# Nanobody design against a Synechococcus Hfq-related protein

The target was an Hfq-related domain-containing protein from Synechococcus: MASASQPELDTNLPGVRLLQEWIRVGLVLQLEMANGSLHEGILQWQDPEFLALQSVGSEWPKLIKRSQVSQISSLSLAKEPTQVTIPSSRPCLPPT

The starting nanobody, numbered sequentially and not by an antibody scheme, was: EVQLVESGGGLVQAGGSLRLSCVASGITVGSSAMAWYRQPPGNERDWVATIFGTYISYADSVKGRFTVSRDNAKNTLYLQMNSLEPEDTATYYCWDQRRDIWGQGTLVTVSS

Predicted structure:
Amino acid sequence: MASASQPELDTNLPGVRLLQEWIRVGLVLQLEMANGSLHEGILQWQDPEFLALQSVGSEWPKLIKRSQVSQISSLSLAKEPTQVTIPSSRPCLPPT
Amino acid sequence: EVQLVESGGGLVQAGGSLRLSCVASGITVGSSAMAWYRQPPGNERDWVATIFGTYISYADSVKGRFTVSRDNAKNTLYLQMNSLEPEDTATYYCWDQRRDIWGQGTLVTVSS
């Protein structure tokens, strides 16, 4: 008998909402796995068990188990910007 | 010094087309994720499209009408905008994620 043990993704959680915003805008992320390995790419979608990570040059996204991820961060080479005059322009964070 | 300069904005009738350019200096277009954002008058900035290597993604509101492309020889990112609607009226910006650098913007006005 097929298991119905997959939980529904809780969209009220701030982490889920932040990841959803990052998916929406295509932000490049770095995922650190529980074993210390690093993966870089854009999240295409998420569900309760998986994150779909699209890397440069790959034809297909990699399905990464949520339970095996220890840290997710935005990929950046430098600290906050040098004095550039621009409108407020960071991708929106999800509301809490 | 890293700099992004947008151009190609202007006044266009609804249903028309425009191509925006973002010329980069100090970085190579395509070496990092880049994006187009827009800020309609009196509203917050809004994501339009992202390009990362060969991966391209669009906001639902522009999918099928806007196309991002890149010319490595000119170090330029393009936004081709077709079937323009008055709701597309905004200042359009390009953004480099790795260095968190924005251009100064180019105004697009779509008249009905």

All structures and binding outcomes here were computed predictions, and none was measured experimentally.

1. The double change p.Gln97Leu/p.Arg98Tyr in CDR3 was predicted to bind worse than the starting nanobody, which remained the parent sequence. It made the loop more hydrophobic and removed a charge, but neither molecule docked convincingly, so contacts could not explain the result.

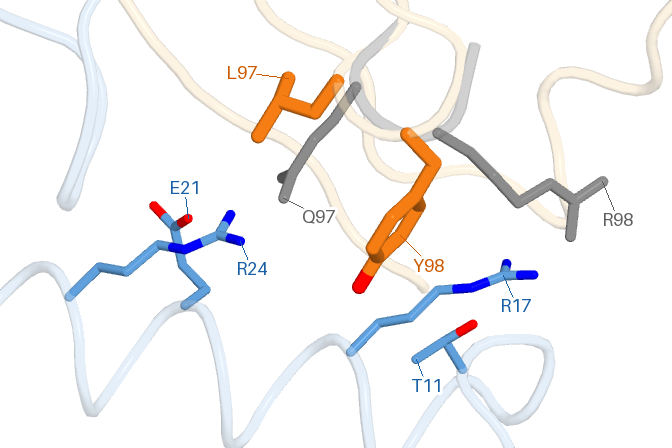
The p.Gln97Leu/p.Arg98Tyr site, with the old binder overlaid on the new pose, old side chains gray, new ones orange and target Thr11, Arg17, Glu21 and Arg24 blue. These views use one predicted model apiece and draw its polar contacts as dashes; the discussion ignores those that don't recur across predictions.

2. Combining CDR2 and CDR3 changes, p.Tyr55Gly/p.Ile101Phe was predicted to be deleterious. One loop lost an aromatic ring and the other gained one. The placement stayed uncertain, and the two effects could not be separated.

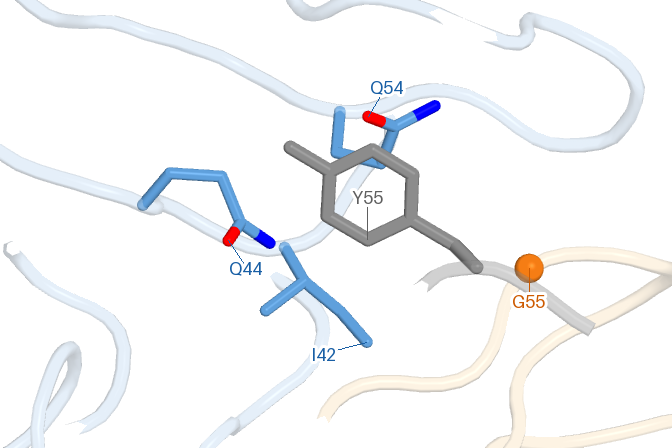
The p.Tyr55Gly change with target Ile42, Gln44 and Gln54.

3. In CDR2, p.Phe52Met was predicted to destabilize the complex. A flexible thioether replaced a rigid ring, with no reliable pose to show why that mattered.

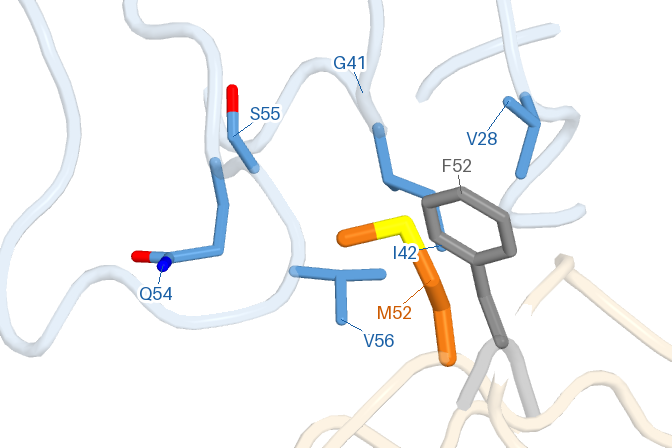
The p.Phe52Met change with target Val28, Ile42, Gln54 and Val56.

4. The CDR3 mutant p.Gln97Ile was predicted to bind worse. Isoleucine removed the side chain's capacity for hydrogen bonding, although the docking was too uncertain to identify a lost partner.

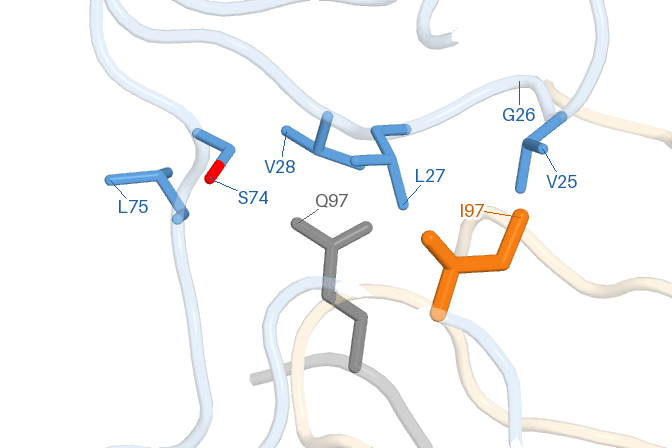
The p.Gln97Ile change with target Leu27, Val28, Ser74 and Leu75.

5. Enlarging a CDR1 side chain with p.Ala33Leu was predicted to be deleterious. The nanobody still had no settled position, leaving the cause open.

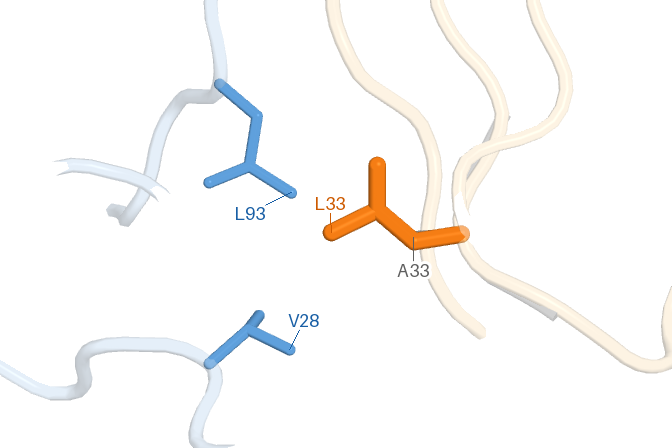
An overlay of p.Ala33Leu with target Val28 and Leu93.

6. With p.Phe52Lys, the nanobody was predicted to bind worse. As with methionine, loss of the CDR2 ring may have been the cost, but there were no trustworthy contacts to confirm it.

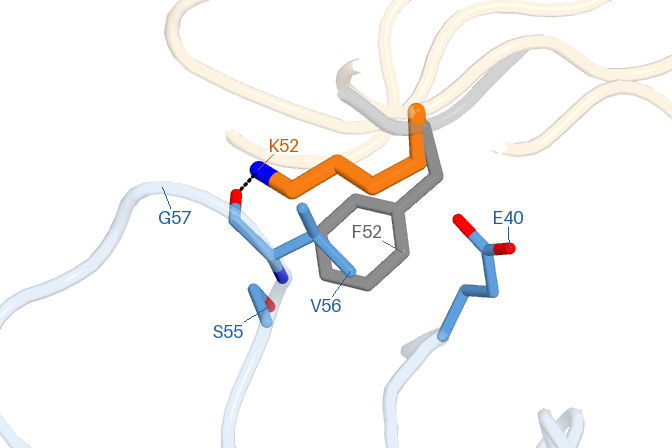
An overlay of p.Phe52Lys with target Glu40, Ser55, Val56 and Gly57.

7. The pair p.Ala33Ser/p.Tyr55Leu was predicted to bind far better, and this mutant became the parent sequence. A well-defined complex appeared, with Ser33 of CDR1 against target Val28, and Leu55 of CDR2 against target Ile42, Gln54, Ser55 and Val56. Leucine plausibly suited the aliphatic side chains of that patch, while serine added a hydroxyl with little bulk. Because the changes came together, neither could be credited alone.

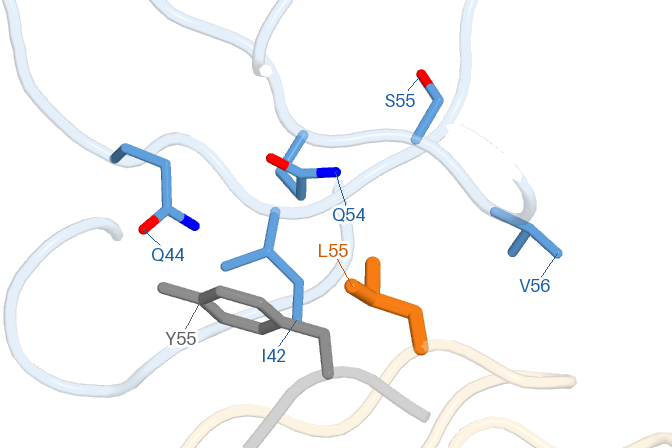
The p.Tyr55Leu change with target Ile42, Gln44, Gln54, Ser55 and Val56.

8. In CDR3, p.Arg99His was predicted to destabilize the complex. Both side chains lay against target Leu77, so the contacts did not explain the difference. Arginine's longer, flexible stem may simply have fitted the leucine better.

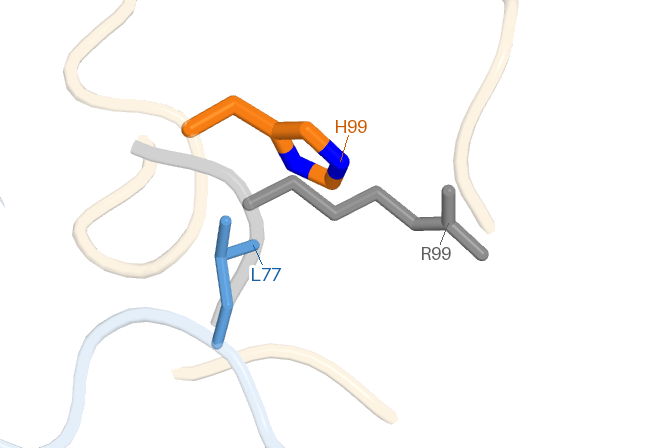
The p.Arg99His change with target Leu77.

9. The mutant p.Leu55Asp was predicted to bind far worse. Leucine had covered the target patch around Ile42 and Val56, whereas the aspartate mutant could no longer be placed reliably. A short carboxylate was probably costly to desolvate against those nonpolar side chains.

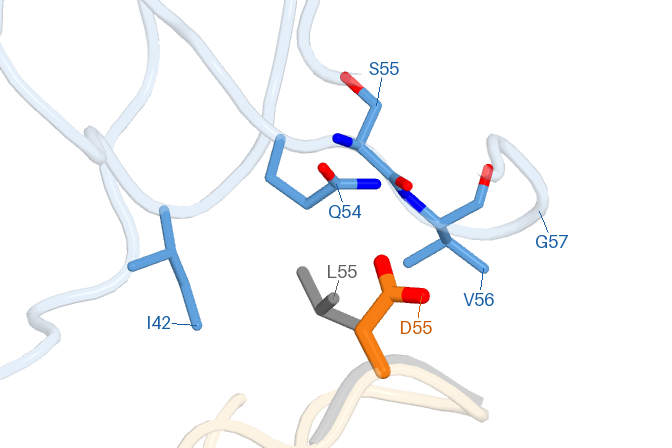
The p.Leu55Asp mutant laid onto the earlier pose, with target Ile42, Gln54 and Val56.

10. The CDR3 change p.Arg98Phe was predicted to be beneficial and was carried forward. Arginine had rested on target Leu75 and made a main-chain hydrogen bond with the backbone of target Leu77. Phenylalanine kept both, extended its packing to target Val28 and Leu77, and added a bond from its backbone to target Ser76. The ring seemed a better match for this hydrophobic cluster. Elsewhere, binder Thr50 moved its hydrogen bond from the target backbone at Gly26 to Val25, binder Phe52 replaced Thr50 against target Ile42, and binder Trp47 left target Gly26.

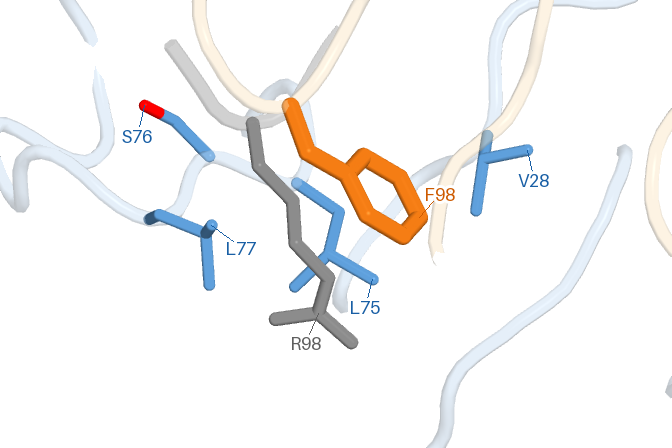
The p.Arg98Phe change with target Val28, Leu75, Ser76 and Leu77.

11. Adding a hydroxyl through p.Phe52Tyr was predicted to stabilize the complex, giving a new parent sequence. The ring stayed on target Val28, Ile42 and Val56, and now also touched and hydrogen-bonded to target Glu40. The gain most likely came from reaching a polar partner without giving up hydrophobic packing.

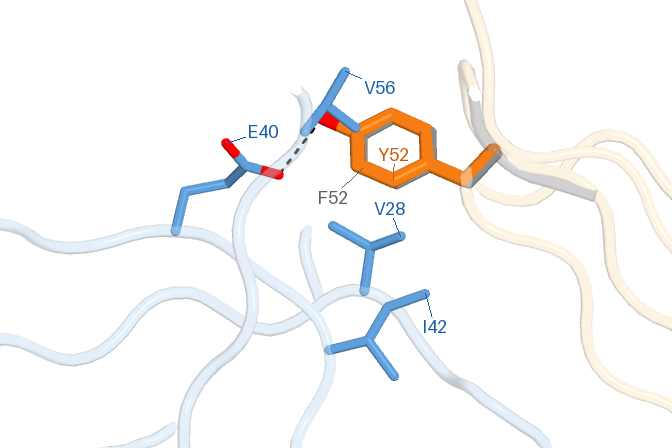
The p.Phe52Tyr change with target Val28, Glu40, Ile42 and Val56.

12. The CDR2 mutant p.Ser57Lys was predicted to bind better and was kept. Serine had made no consistent contact, whereas the longer lysine hydrogen-bonded to the backbone of target Ile23, in a helix. An ammonium group is a good donor to a carbonyl, but the nanobody also shifted, so this bond may have been only part of the benefit.

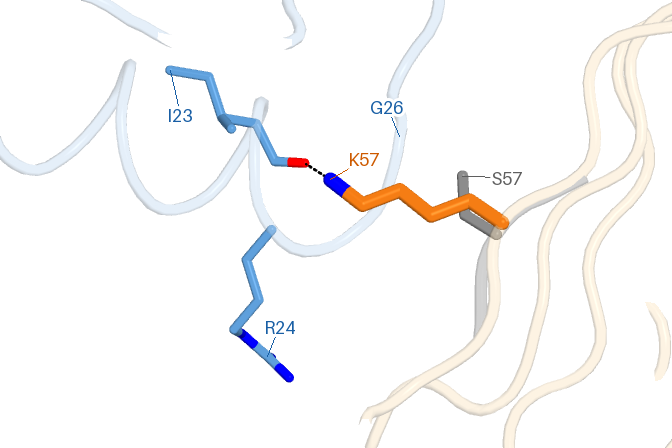
The p.Ser57Lys change with target Ile23, Arg24 and Gly26.

13. Removing a CDR2 side chain with p.Thr54Gly was predicted to be roughly neutral, and the parent sequence was retained. Threonine had only grazed target Val56 and Gly57, and glycine still brushed Val56, suggesting that the side chain contributed little.

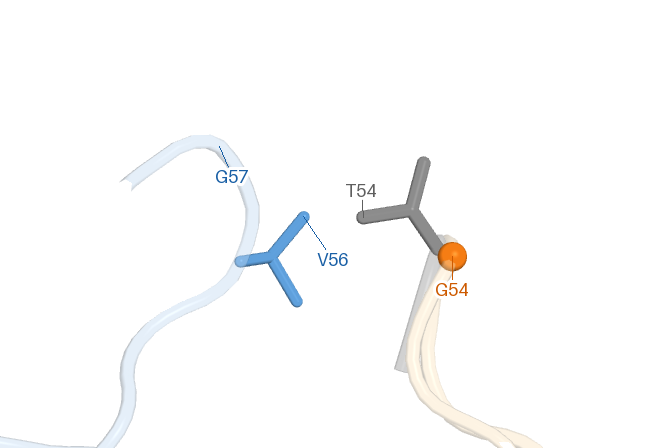
The p.Thr54Gly change with target Val56 and Gly57.

14. A larger ring, p.Phe98Trp, was predicted to be deleterious. Tryptophan preserved the packing against target Val28, Leu75 and Leu77 and the main-chain bond with Leu77. It even restored the backbone bond to target Ser76, which the parent sequence had by then lost. The contacts thus offered no explanation, though the indole may have fitted less comfortably.

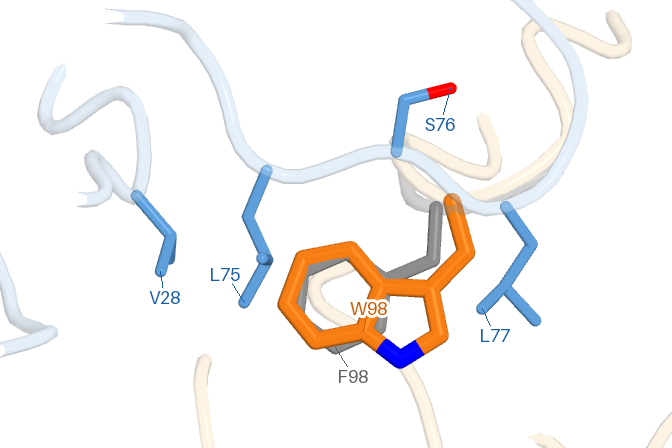
An overlay of p.Phe98Trp with target Val28, Leu75, Ser76 and Leu77.

15. With p.Leu55Glu, the nanobody was predicted to bind worse. Where leucine had sat against target Ile42, Gln54 and Val56, glutamate only skimmed Ile42. The salt bridge from binder Asp46 to target Arg24 disappeared, as did the bond from binder Tyr52 to target Glu40. As with aspartate, an acidic side chain appeared ill suited to this largely nonpolar patch.

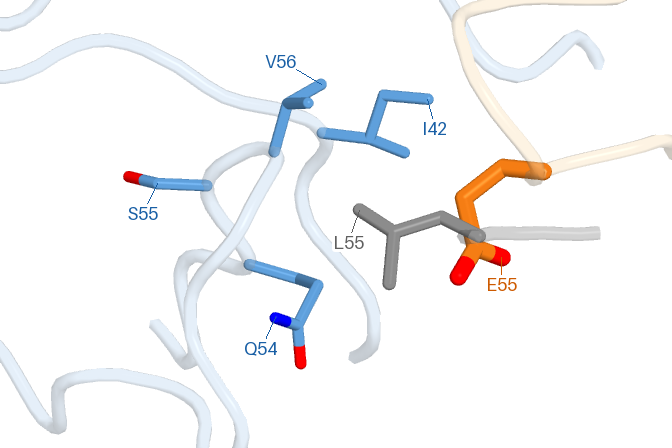
The p.Leu55Glu change with target Ile42, Gln54, Ser55 and Val56.

16. The change p.Thr54Phe was predicted to destabilize the complex. Despite its size, phenylalanine made only glancing contact with target Val56 and lost threonine's light touch on target Gly57. The ring apparently found nothing to bury itself against, although such slight contacts did not account well for the penalty.

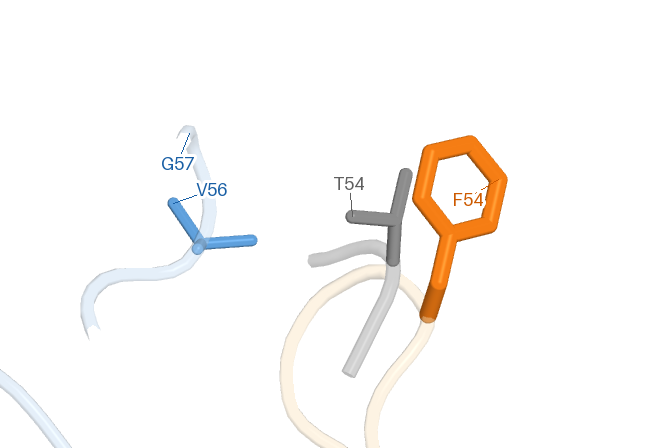
The p.Thr54Phe change with target Val56 and Gly57.

17. The reversion p.Phe98Arg was predicted to be strongly deleterious. Arginine formed a salt bridge with target Glu40 and a backbone bond to target Ser76, but gave up the packing on target Val28, Leu75 and Leu77 and the main-chain bond with Leu77. The nanobody shifted: its Trp102 met target Cys92, its Leu55 left target Val56, and its Gln97 lost a bond to the backbone of target Leu75. The new contacts seemingly could not replace the hydrophobic anchor.

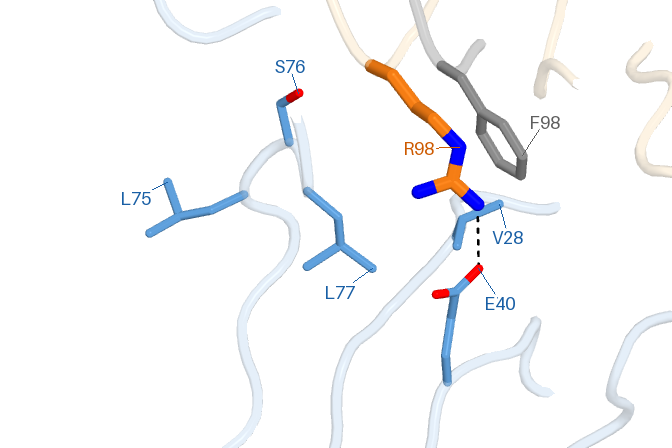
The p.Phe98Arg change with target Val28, Glu40, Leu75, Ser76 and Leu77.

18. The mutant p.Leu55Gly was predicted to bind worse. Leucine's contacts with target Ile42, Gln54 and Val56 vanished, along with the links from binder Asp46 to target Arg24 and binder Tyr52 to target Glu40. A new bond from binder Lys57 to the backbone of target Arg24 did not compensate. Since glycine introduced no charge, the result suggested that leucine's packing mattered in itself.

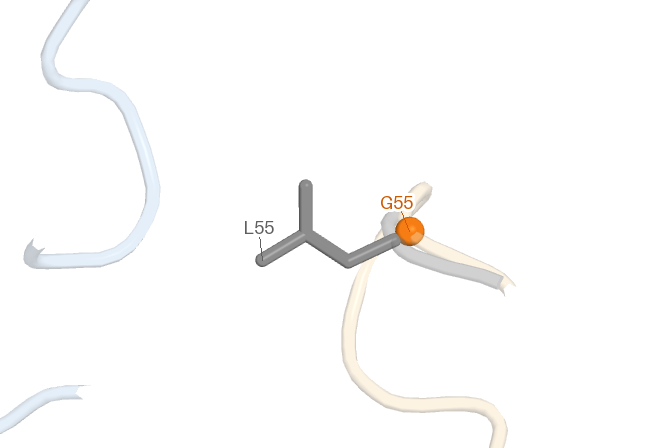
The p.Leu55Gly site, with the old binder overlaid on the new pose.

The best design was mutant 12, carrying p.Ala33Ser/p.Phe52Tyr/p.Tyr55Leu/p.Ser57Lys/p.Arg98Phe. It had a confidently modelled interface and was predicted to bind far better than the starting nanobody. Its sequence was: EVQLVESGGGLVQAGGSLRLSCVASGITVGSSSMAWYRQPPGNERDWVATIYGTLIKYADSVKGRFTVSRDNAKNTLYLQMNSLEPEDTATYYCWDQFRDIWGQGTLVTVSS

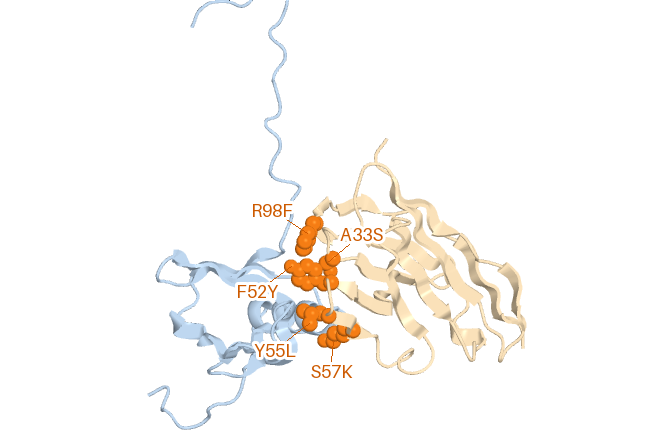
The whole final complex, with the target pale blue, the binder pale orange and the side chains that differ from the start as orange spheres.

For this target, the predictions favored covering two hydrophobic patches. Binder Phe98 lay on target Val28, Leu75 and Leu77, with binder Arg99 also against Leu77. Binder Leu55 and Tyr52 covered target Ile42 and Val56, and the tyrosine also bonded to target Glu40. A small binder residue, Ser33, sat against target Val28.

Around these patches, the predictions favored polar side chains that reached the target backbone: binder Lys57 to Ile23, and binder Gln97 to Val28 and Leu75, with a further bond to target Ser74. Binder Asp46, Trp47, Thr50 and Trp95 contacted the target stretch from Arg24 to Leu27 but were never varied.

On the binder, the predictions disfavored acidic residues or glycine at 55, arginine or tryptophan at 98, histidine at 99 and phenylalanine at 54. Methionine or lysine at 52, isoleucine at 97 and leucine at 33 were also disfavored, though these were tried only before a reliable pose had emerged.